# Tuning a minibinder against a 23S rRNA-like protein

The target is the 23S rRNA-like protein from Sorangium cellulosum.

Target sequence: MSNTDRPLLDHENLDAYRVAIEFLALSVQLLEEIPKERRELRLQLERAAMSLPLNIAEGAGKPSPADRARYHGIARGSAMECATLLDVSRIMGVVQSKDVEQGKRLLSRLAAMLTRMCR

Starting binder: MSLQEEYYEKLEEIDDDDEDDEALKLAMKLFRKIAKRSNAGVPIEEIQEEMEEALEKAIAKADEILANQ

In silico complex, binder last:
């Protein structure tokens, strides 16, 4: 039996990717609300949000289970960063709390999927 | 160097908030379109190709901005 823990199902990769794209769309809405003078916040949020689908896709294309887990781990780290950036945005008063909560629900789902995919 | 890394390196070179906002607006428009197509069930392989094309267009826009700085 492989020492990569559990095999990933193809539909789990698809589910995670689509949730990541859904979050990217929400982040686009948030980026439109954040004043352009908050350049560092905007760049960090876009970078972290875009990293989610890109690293999930990269991992799904790897033949090695260890390489797949590594890319899914990077995506999971980006999901945690996105959650933090949403909290920062709320504290700064530049986004609505309802949008932060919606984003965190998506990120919580994604993080759970990515945790399983890293094992 | 990945397309994402190239894009963000160019964004960091833009030194004006209005021009940075202009570059981000193009990327945001493209990502929104891709998200609608993904939600409609377009195959993941097509969505991945669209993400790469969006990054290439965003890079081209950033290059245009930098050339005019």
């Amino acid at each position: 039996m492989s020492n990569t823990d559990r095999p990933l199902l193809d539909h789990e990769n698809l589910d995670a990717y689509r949730v990541a794209i859904e979050f990217l769309a929400l982040s686009v809405q948030l980026l439109e609300e954040i004043p352009k003078e908050r350049r560092e916040l905007r760049l960090q949020l876009e970078r972290a949000a875009m990293s989610l689908p890109l690293n999930i896709a990269e991992g799904a294309g790897k033949p090695s289970p260890a390489d797949r887990a590594r890319y899914h781990g990077i995506a999971r780290g980006s999901a945690m960063e996105c959650a933090t950036l949403l909290d920062v945005s709320r504290i700064m008063g530049v986004v609505q709390s309802k949008d932060v909560e919606q984003g965190k629900r998506l990120l919580s789902r994604l993080a759970a999927m990515l945790t399983r995919m890293c094992r | 160097m990945s397309l994402q890394e190239e894009y963000y390196e160019k964004l960091e070179e833009i030194d004006d908030d209005d021009e940075d906002d202009e570059a981000l607006k193009l990327a945001m428009k493209l990502f929104r379109k891709i998200a609608k197509r993904s939600n409609a069930g377009v195959p993941i392989e097509e969505i991945q190709e669209e993400m790469e094309e969006a990054l290439e267009k965003a890079i081209a826009k950033a290059d245009e901005i930098l050339a005019n700085q």

Every structure and outcome here comes from computational prediction, and none has been measured in an experiment.

## Round 1: Y8F

Y8F against the starting design: predicted binding favors the variant, which becomes the current lead. In the binder's first helix, Phe8 gives up tyrosine's hydrogen bonding to the target backbone but still rests against the target's Glu46, Arg47 and Met50. The hydroxyl seems dispensable, perhaps because the binder's Tyr7 now hydrogen-bonds to that same Glu46.

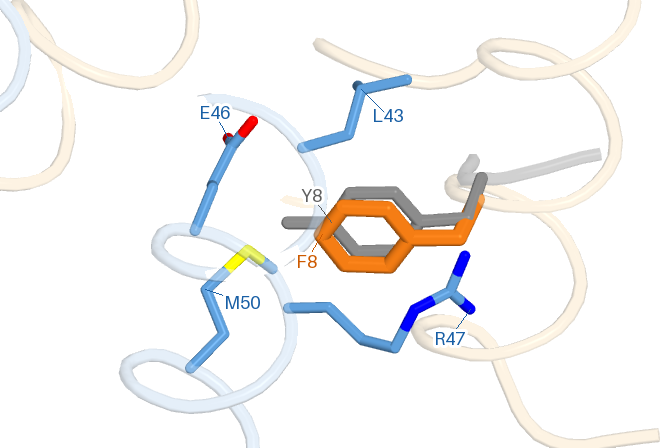
Y8F, with the old side chain in gray, the new one in orange, and the target's Leu43, Glu46, Arg47 and Met50 in blue. The close-ups each come from a single predicted structure, whose polar contacts are dashed; the text follows the consensus of the predictions, so the two can differ.

## Round 2: Q4A

Predicted engagement of the target wanes with Q4A. Gln4, early in the binder's first helix, hydrogen-bonds to the target's Arg47 backbone and lies against its Met50 and Leu54. Alanine only grazes Leu54, suggesting that glutamine's reach and polar tip are useful here.

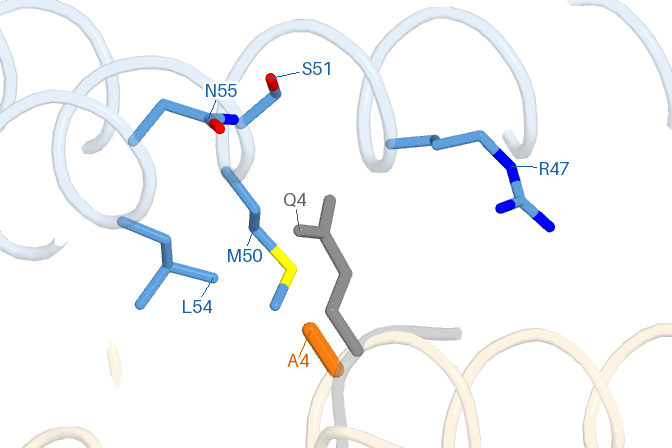
Q4A beside the target's Arg47, Met50, Ser51 and Leu54.

## Round 3: I14N

On this prediction, I14N would make binding much weaker. Ile14, in a binder loop, hydrogen-bonds through its backbone to the target's Arg39, while the variant cannot be placed reliably on the target. Asparagine has the same backbone, so that contact does not explain the loss, though isoleucine may help shape the loop.

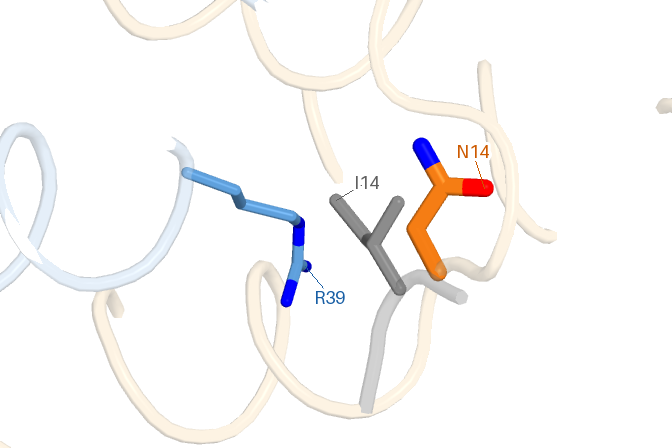
I14N near the target's Arg39.

## Round 4: I44V

The I44V variant outperforms the current lead in predicted binding, and the swap is kept. In the binder's third helix, Val44 retains isoleucine's contacts with the target's Leu14 and Tyr17 and also meets its Arg18. Valine is similarly branched but a carbon smaller, which may let it settle more neatly into this patch.

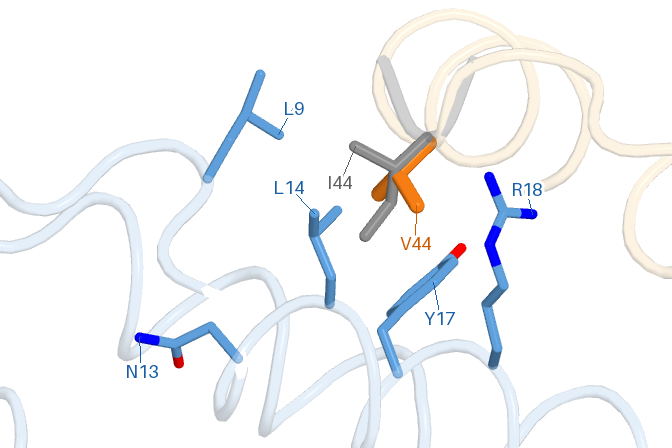
I44V among the target's Leu14, Tyr17 and Arg18.

## Round 5: M51W

M51W against the current lead, now Y8F+I44V: a large predicted advantage to the lead. Met51, in the binder's third helix, nestles against the target's Ile21 and Leu24. Tryptophan leaves Ile21, reaching the target's Leu54 and hydrogen-bonding to its Tyr17. Despite some gains elsewhere, the binder's Gln4 and Leu11 lose hydrogen bonds, so the rigid ring may unsettle the wider fit.

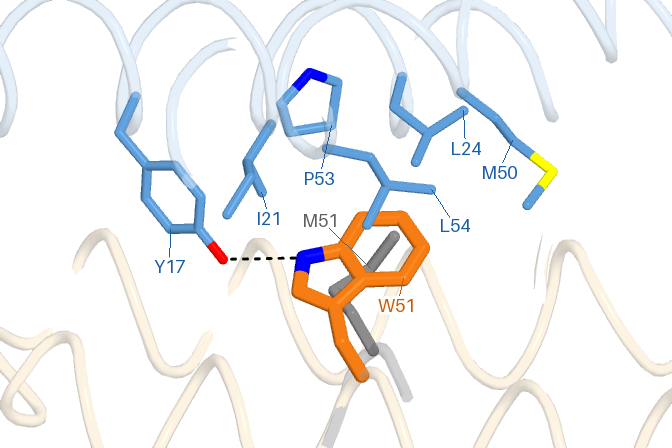
M51W with the target's Tyr17, Ile21, Leu24 and Leu54.

## Round 6: A27E

Modelled engagement drops sharply with A27E. Ala27, in the binder's second helix, only brushes the target's Glu46, and glutamate puts another negative charge right against it. The binder shifts, and its Gln4 and Tyr7 lose hydrogen bonds. Repulsion is a likely cause, possibly with crowding.

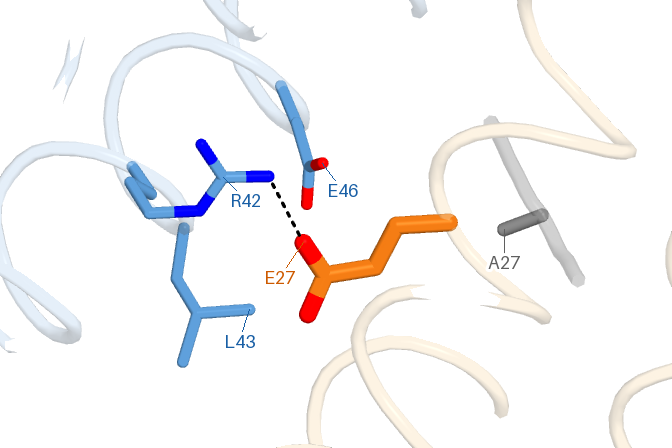
A27E near the target's Arg42, Leu43 and Glu46, with the old binder laid onto the new pose.

## Round 7: L55F

L55F is predicted to make binding much weaker. At this spot in the binder's third helix, leucine and phenylalanine both touch the target's Met50 and Leu54, although the binder's Gln4 loses touch with that methionine. So small a change hardly explains the result, but the flat ring may fit less well.

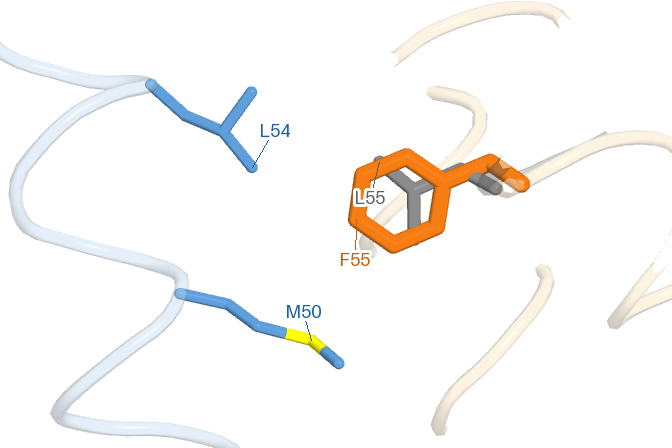
L55F against the target's Met50 and Leu54.

## Round 8: F31V

The F31V variant falls far short of the current lead in computed binding. Valine, in the binder's second helix, still meets the target's Leu24 and Met50, but the binder's Tyr7 and Ile14 lose their hydrogen bonds to the target. The bulk of phenylalanine may hold the binder in a position that supports those bonds.

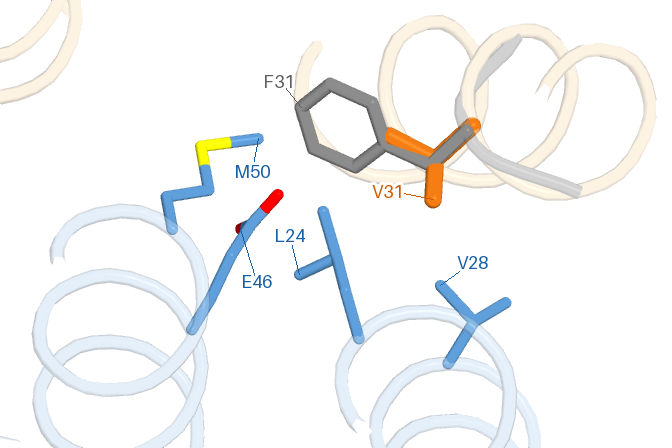
F31V with the target's Leu24, Val28, Glu46 and Met50.

## Round 9: L11E

L11E against the current lead: the prediction heavily favors the lead. Leu11, in the binder's first helix, leans on the target's Leu43 while its backbone hydrogen-bonds to the target's Arg39. With glutamate, no dependable arrangement of the complex emerges, plausibly because burying a charge against leucine is costly.

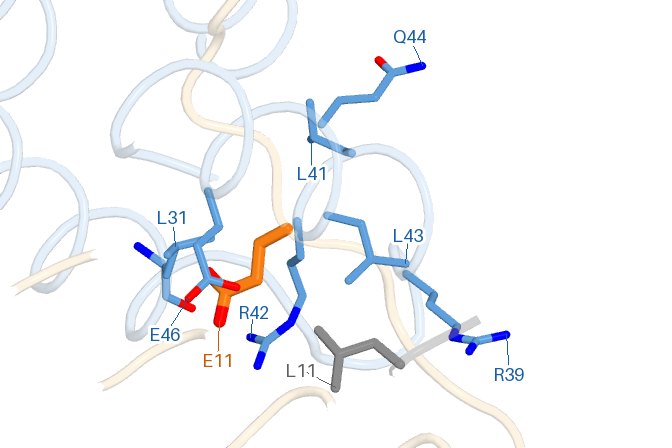
L11E laid onto the earlier design's pose, near the target's Arg39, Arg42, Leu43 and Glu46.

## Round 10: A35F

Predicted engagement weakens with A35F. Ala35, in the binder's second helix, sits against the target's Ala25, and phenylalanine extends to the target's Ile21 and Glu22 as well. Other contacts appear, but the binder's Leu11 loses its backbone hydrogen bond. Facing alanines let helices approach closely, so a ring may crowd them.

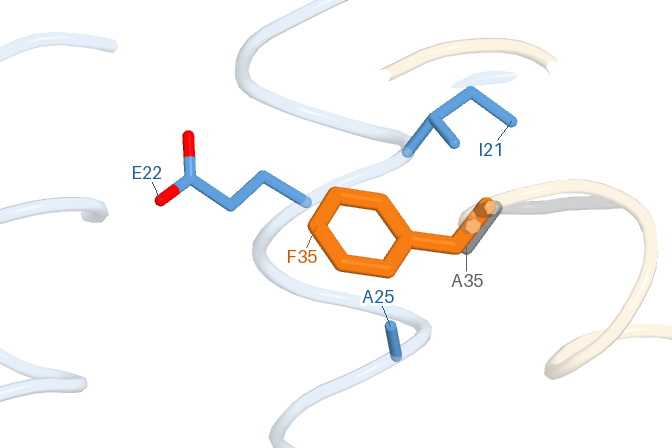
A35F facing the target's Ile21, Glu22 and Ala25.

## Round 11: A35W

On this prediction, A35W would weaken binding greatly. Like phenylalanine, tryptophan spreads from the target's Ala25 onto its Ile21 and Glu22, with no contact changes elsewhere. The larger ring brings the larger penalty, which fits the idea that space is limited.

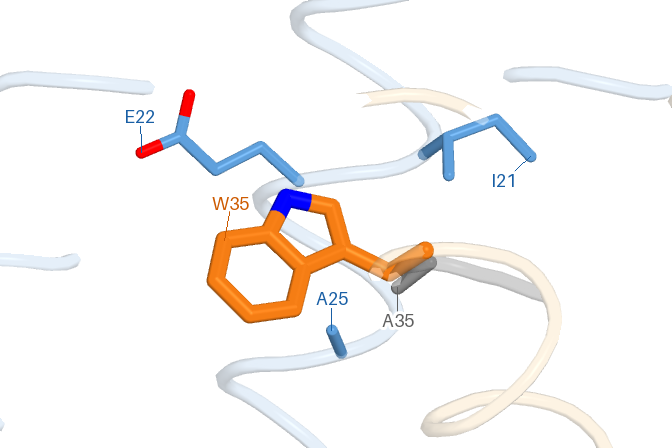
A35W beside the target's Ile21, Glu22 and Ala25.

## Round 12: A35E

The A35E variant trails the current lead by a wide margin in predicted binding. Where alanine fits against the target's Ala25, glutamate leaves the binder's placement uncertain. Every replacement tried here is bigger than alanine, so size may be the shared problem, perhaps compounded by repulsion from the target's Glu22.

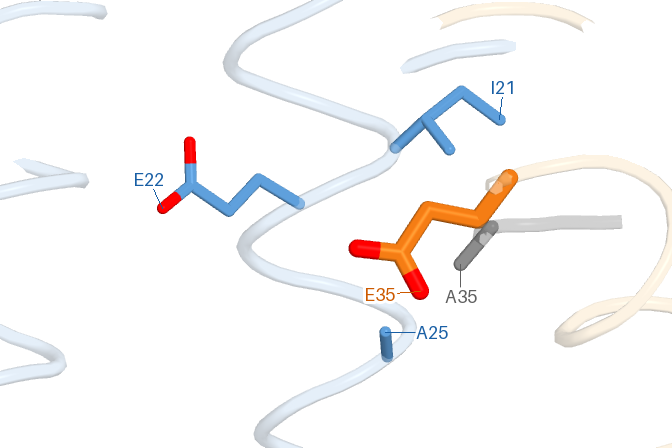
A35E with the target's Ile21, Glu22 and Ala25.

## Round 13: D18W

D18W against the current lead: the lead has the advantage in modelled binding. Asp18, near the start of the binder's second helix, forms a salt bridge with the target's Lys36. Tryptophan finds no lasting partner, and the binder's Asp20 stops packing against the target's Arg39. The swap appears to give up a useful charge pair for nothing.

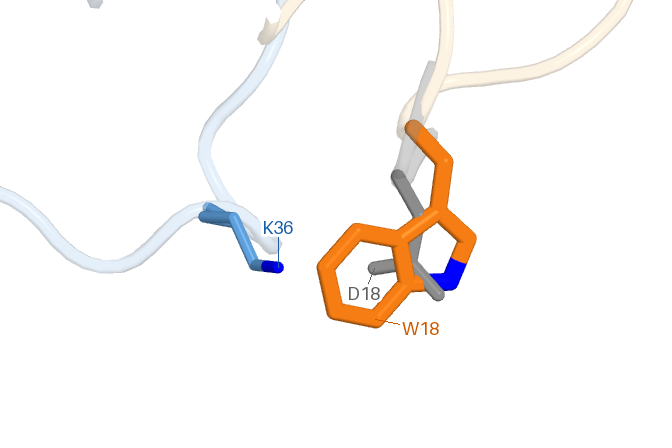
D18W near the target's Lys36.

## Round 14: D20L

Predicted engagement intensifies greatly with D20L, and the swap joins the lead. Asp20, in the binder's second helix, forms a salt bridge with the target's Arg39. Leucine forfeits the charge pair but still lies along that arginine and also reaches the target's Leu43.

Elsewhere, the binder's Gln4 and Asp15 gain hydrogen bonds to the target's Ser51 and Arg39, respectively. The binder's Leu11 loses its own bond to Arg39, and its Leu24 parts from the target's Glu46. Better hydrophobic coverage, along with the new bonds, probably outweighs the losses.

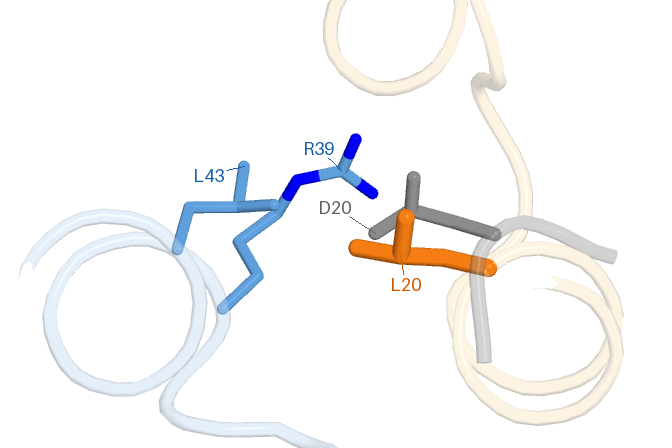
D20L against the target's Arg39 and Leu43.

## Round 15: D17N

D17N is expected to leave binding about the same, so the current lead remains Y8F+I44V+D20L. Asp17, early in the binder's second helix, has a salt bridge to the target's Arg39. Asparagine substitutes a hydrogen bond and touches the target's Lys36, suggesting that a neutral polar group can serve here.

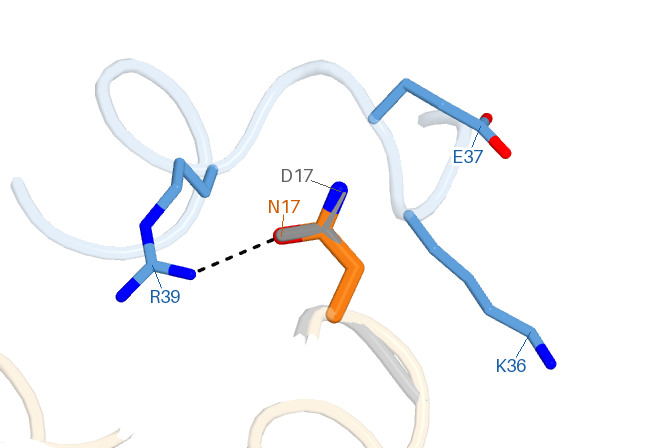
D17N with the target's Lys36, Glu37 and Arg39.

## Round 16: Y7L

The Y7L variant greatly underperforms the current lead in predicted binding. In the binder's first helix, leucine contacts the target's Met50 just as tyrosine does. Farther off, the binder's Phe31 and Val44 lose the target's Val28 and Arg18, respectively, hinting that tyrosine helps seat the whole binder.

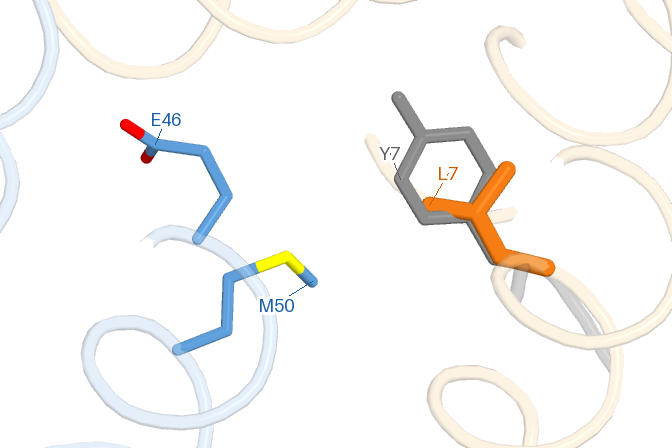
Y7L beside the target's Glu46 and Met50.

## Round 17: Y7H

Y7H against the current lead: computed binding strongly favors the lead. Tyrosine rests on the target's Met50, but histidine yields no trustworthy complex whose contacts could be compared. Since neither leucine nor a smaller, more polar ring substitutes, tyrosine's particular size and shape seem to matter.

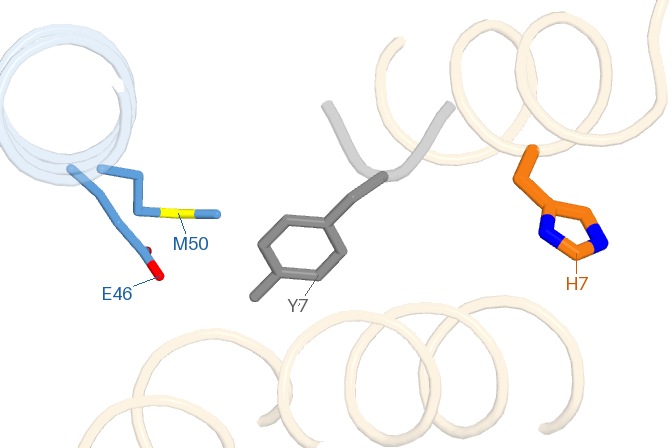
Y7H laid onto the earlier design's pose, beside the target's Glu46 and Met50.

## Round 18: I47L

Predicted engagement holds about steady with I47L, and the swap is not kept. Ile47, in the binder's third helix, touches the target's Tyr17 and Ile21. Leucine keeps only Tyr17, but the binder's Ile34 picks up the contact with Ile21, which may compensate.

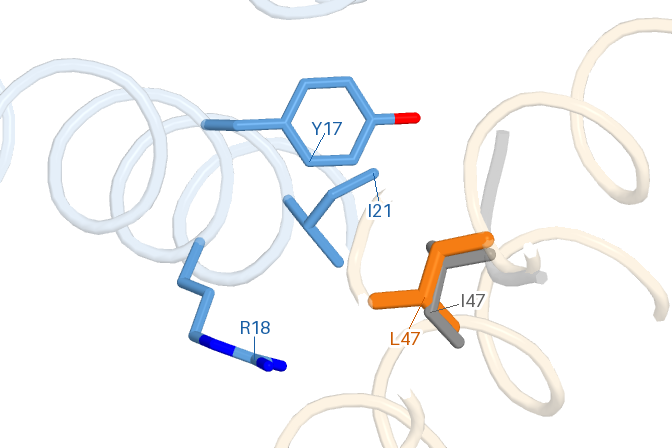
I47L among the target's Tyr17, Arg18 and Ile21.

## What this target wants from a binder

The best design is Y8F+I44V+D20L, with a confidently modelled interface and far better predicted binding than the start.

Final binder: MSLQEEYFEKLEEIDDDDELDEALKLAMKLFRKIAKRSNAGVPVEEIQEEMEEALEKAIAKADEILANQ

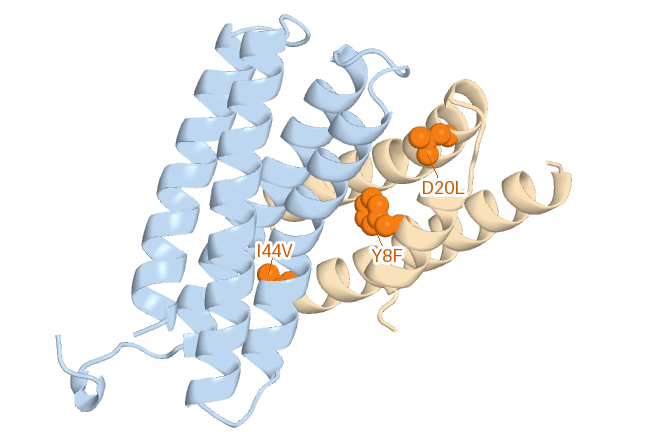
The whole final complex, with the target in pale blue, the binder in pale orange, and the side chains changed by Y8F+I44V+D20L as orange spheres.

The predictions favor well-fitted hydrophobic side chains along the target's helices. The binder's Tyr7, Phe8, Phe31 and Leu55 gather around the target's Met50, while the binder's flexible Met51 covers the target's Ile21 and Leu24. The target's Leu43 suits leucines at binder positions 11 and 20, the latter giving the largest gain despite costing a salt bridge. Smaller residues are favored at binder positions 27 and 35 (alanine) and 44 (valine), while 47 accepts isoleucine or leucine.

Among polar contacts, the predictions favor keeping the binder's Gln4 for hydrogen bonding and its Asp18 opposite the target's Lys36. Near the target's Arg39, binder position 17 takes aspartate or asparagine, but loop position 14 fares much better as isoleucine than as asparagine.

They argue against glutamate at binder positions 11, 27 and 35, against the bulky aromatics tried at 18, 35, 51 and 55, and against shrinking the binder's Tyr7 or Phe31.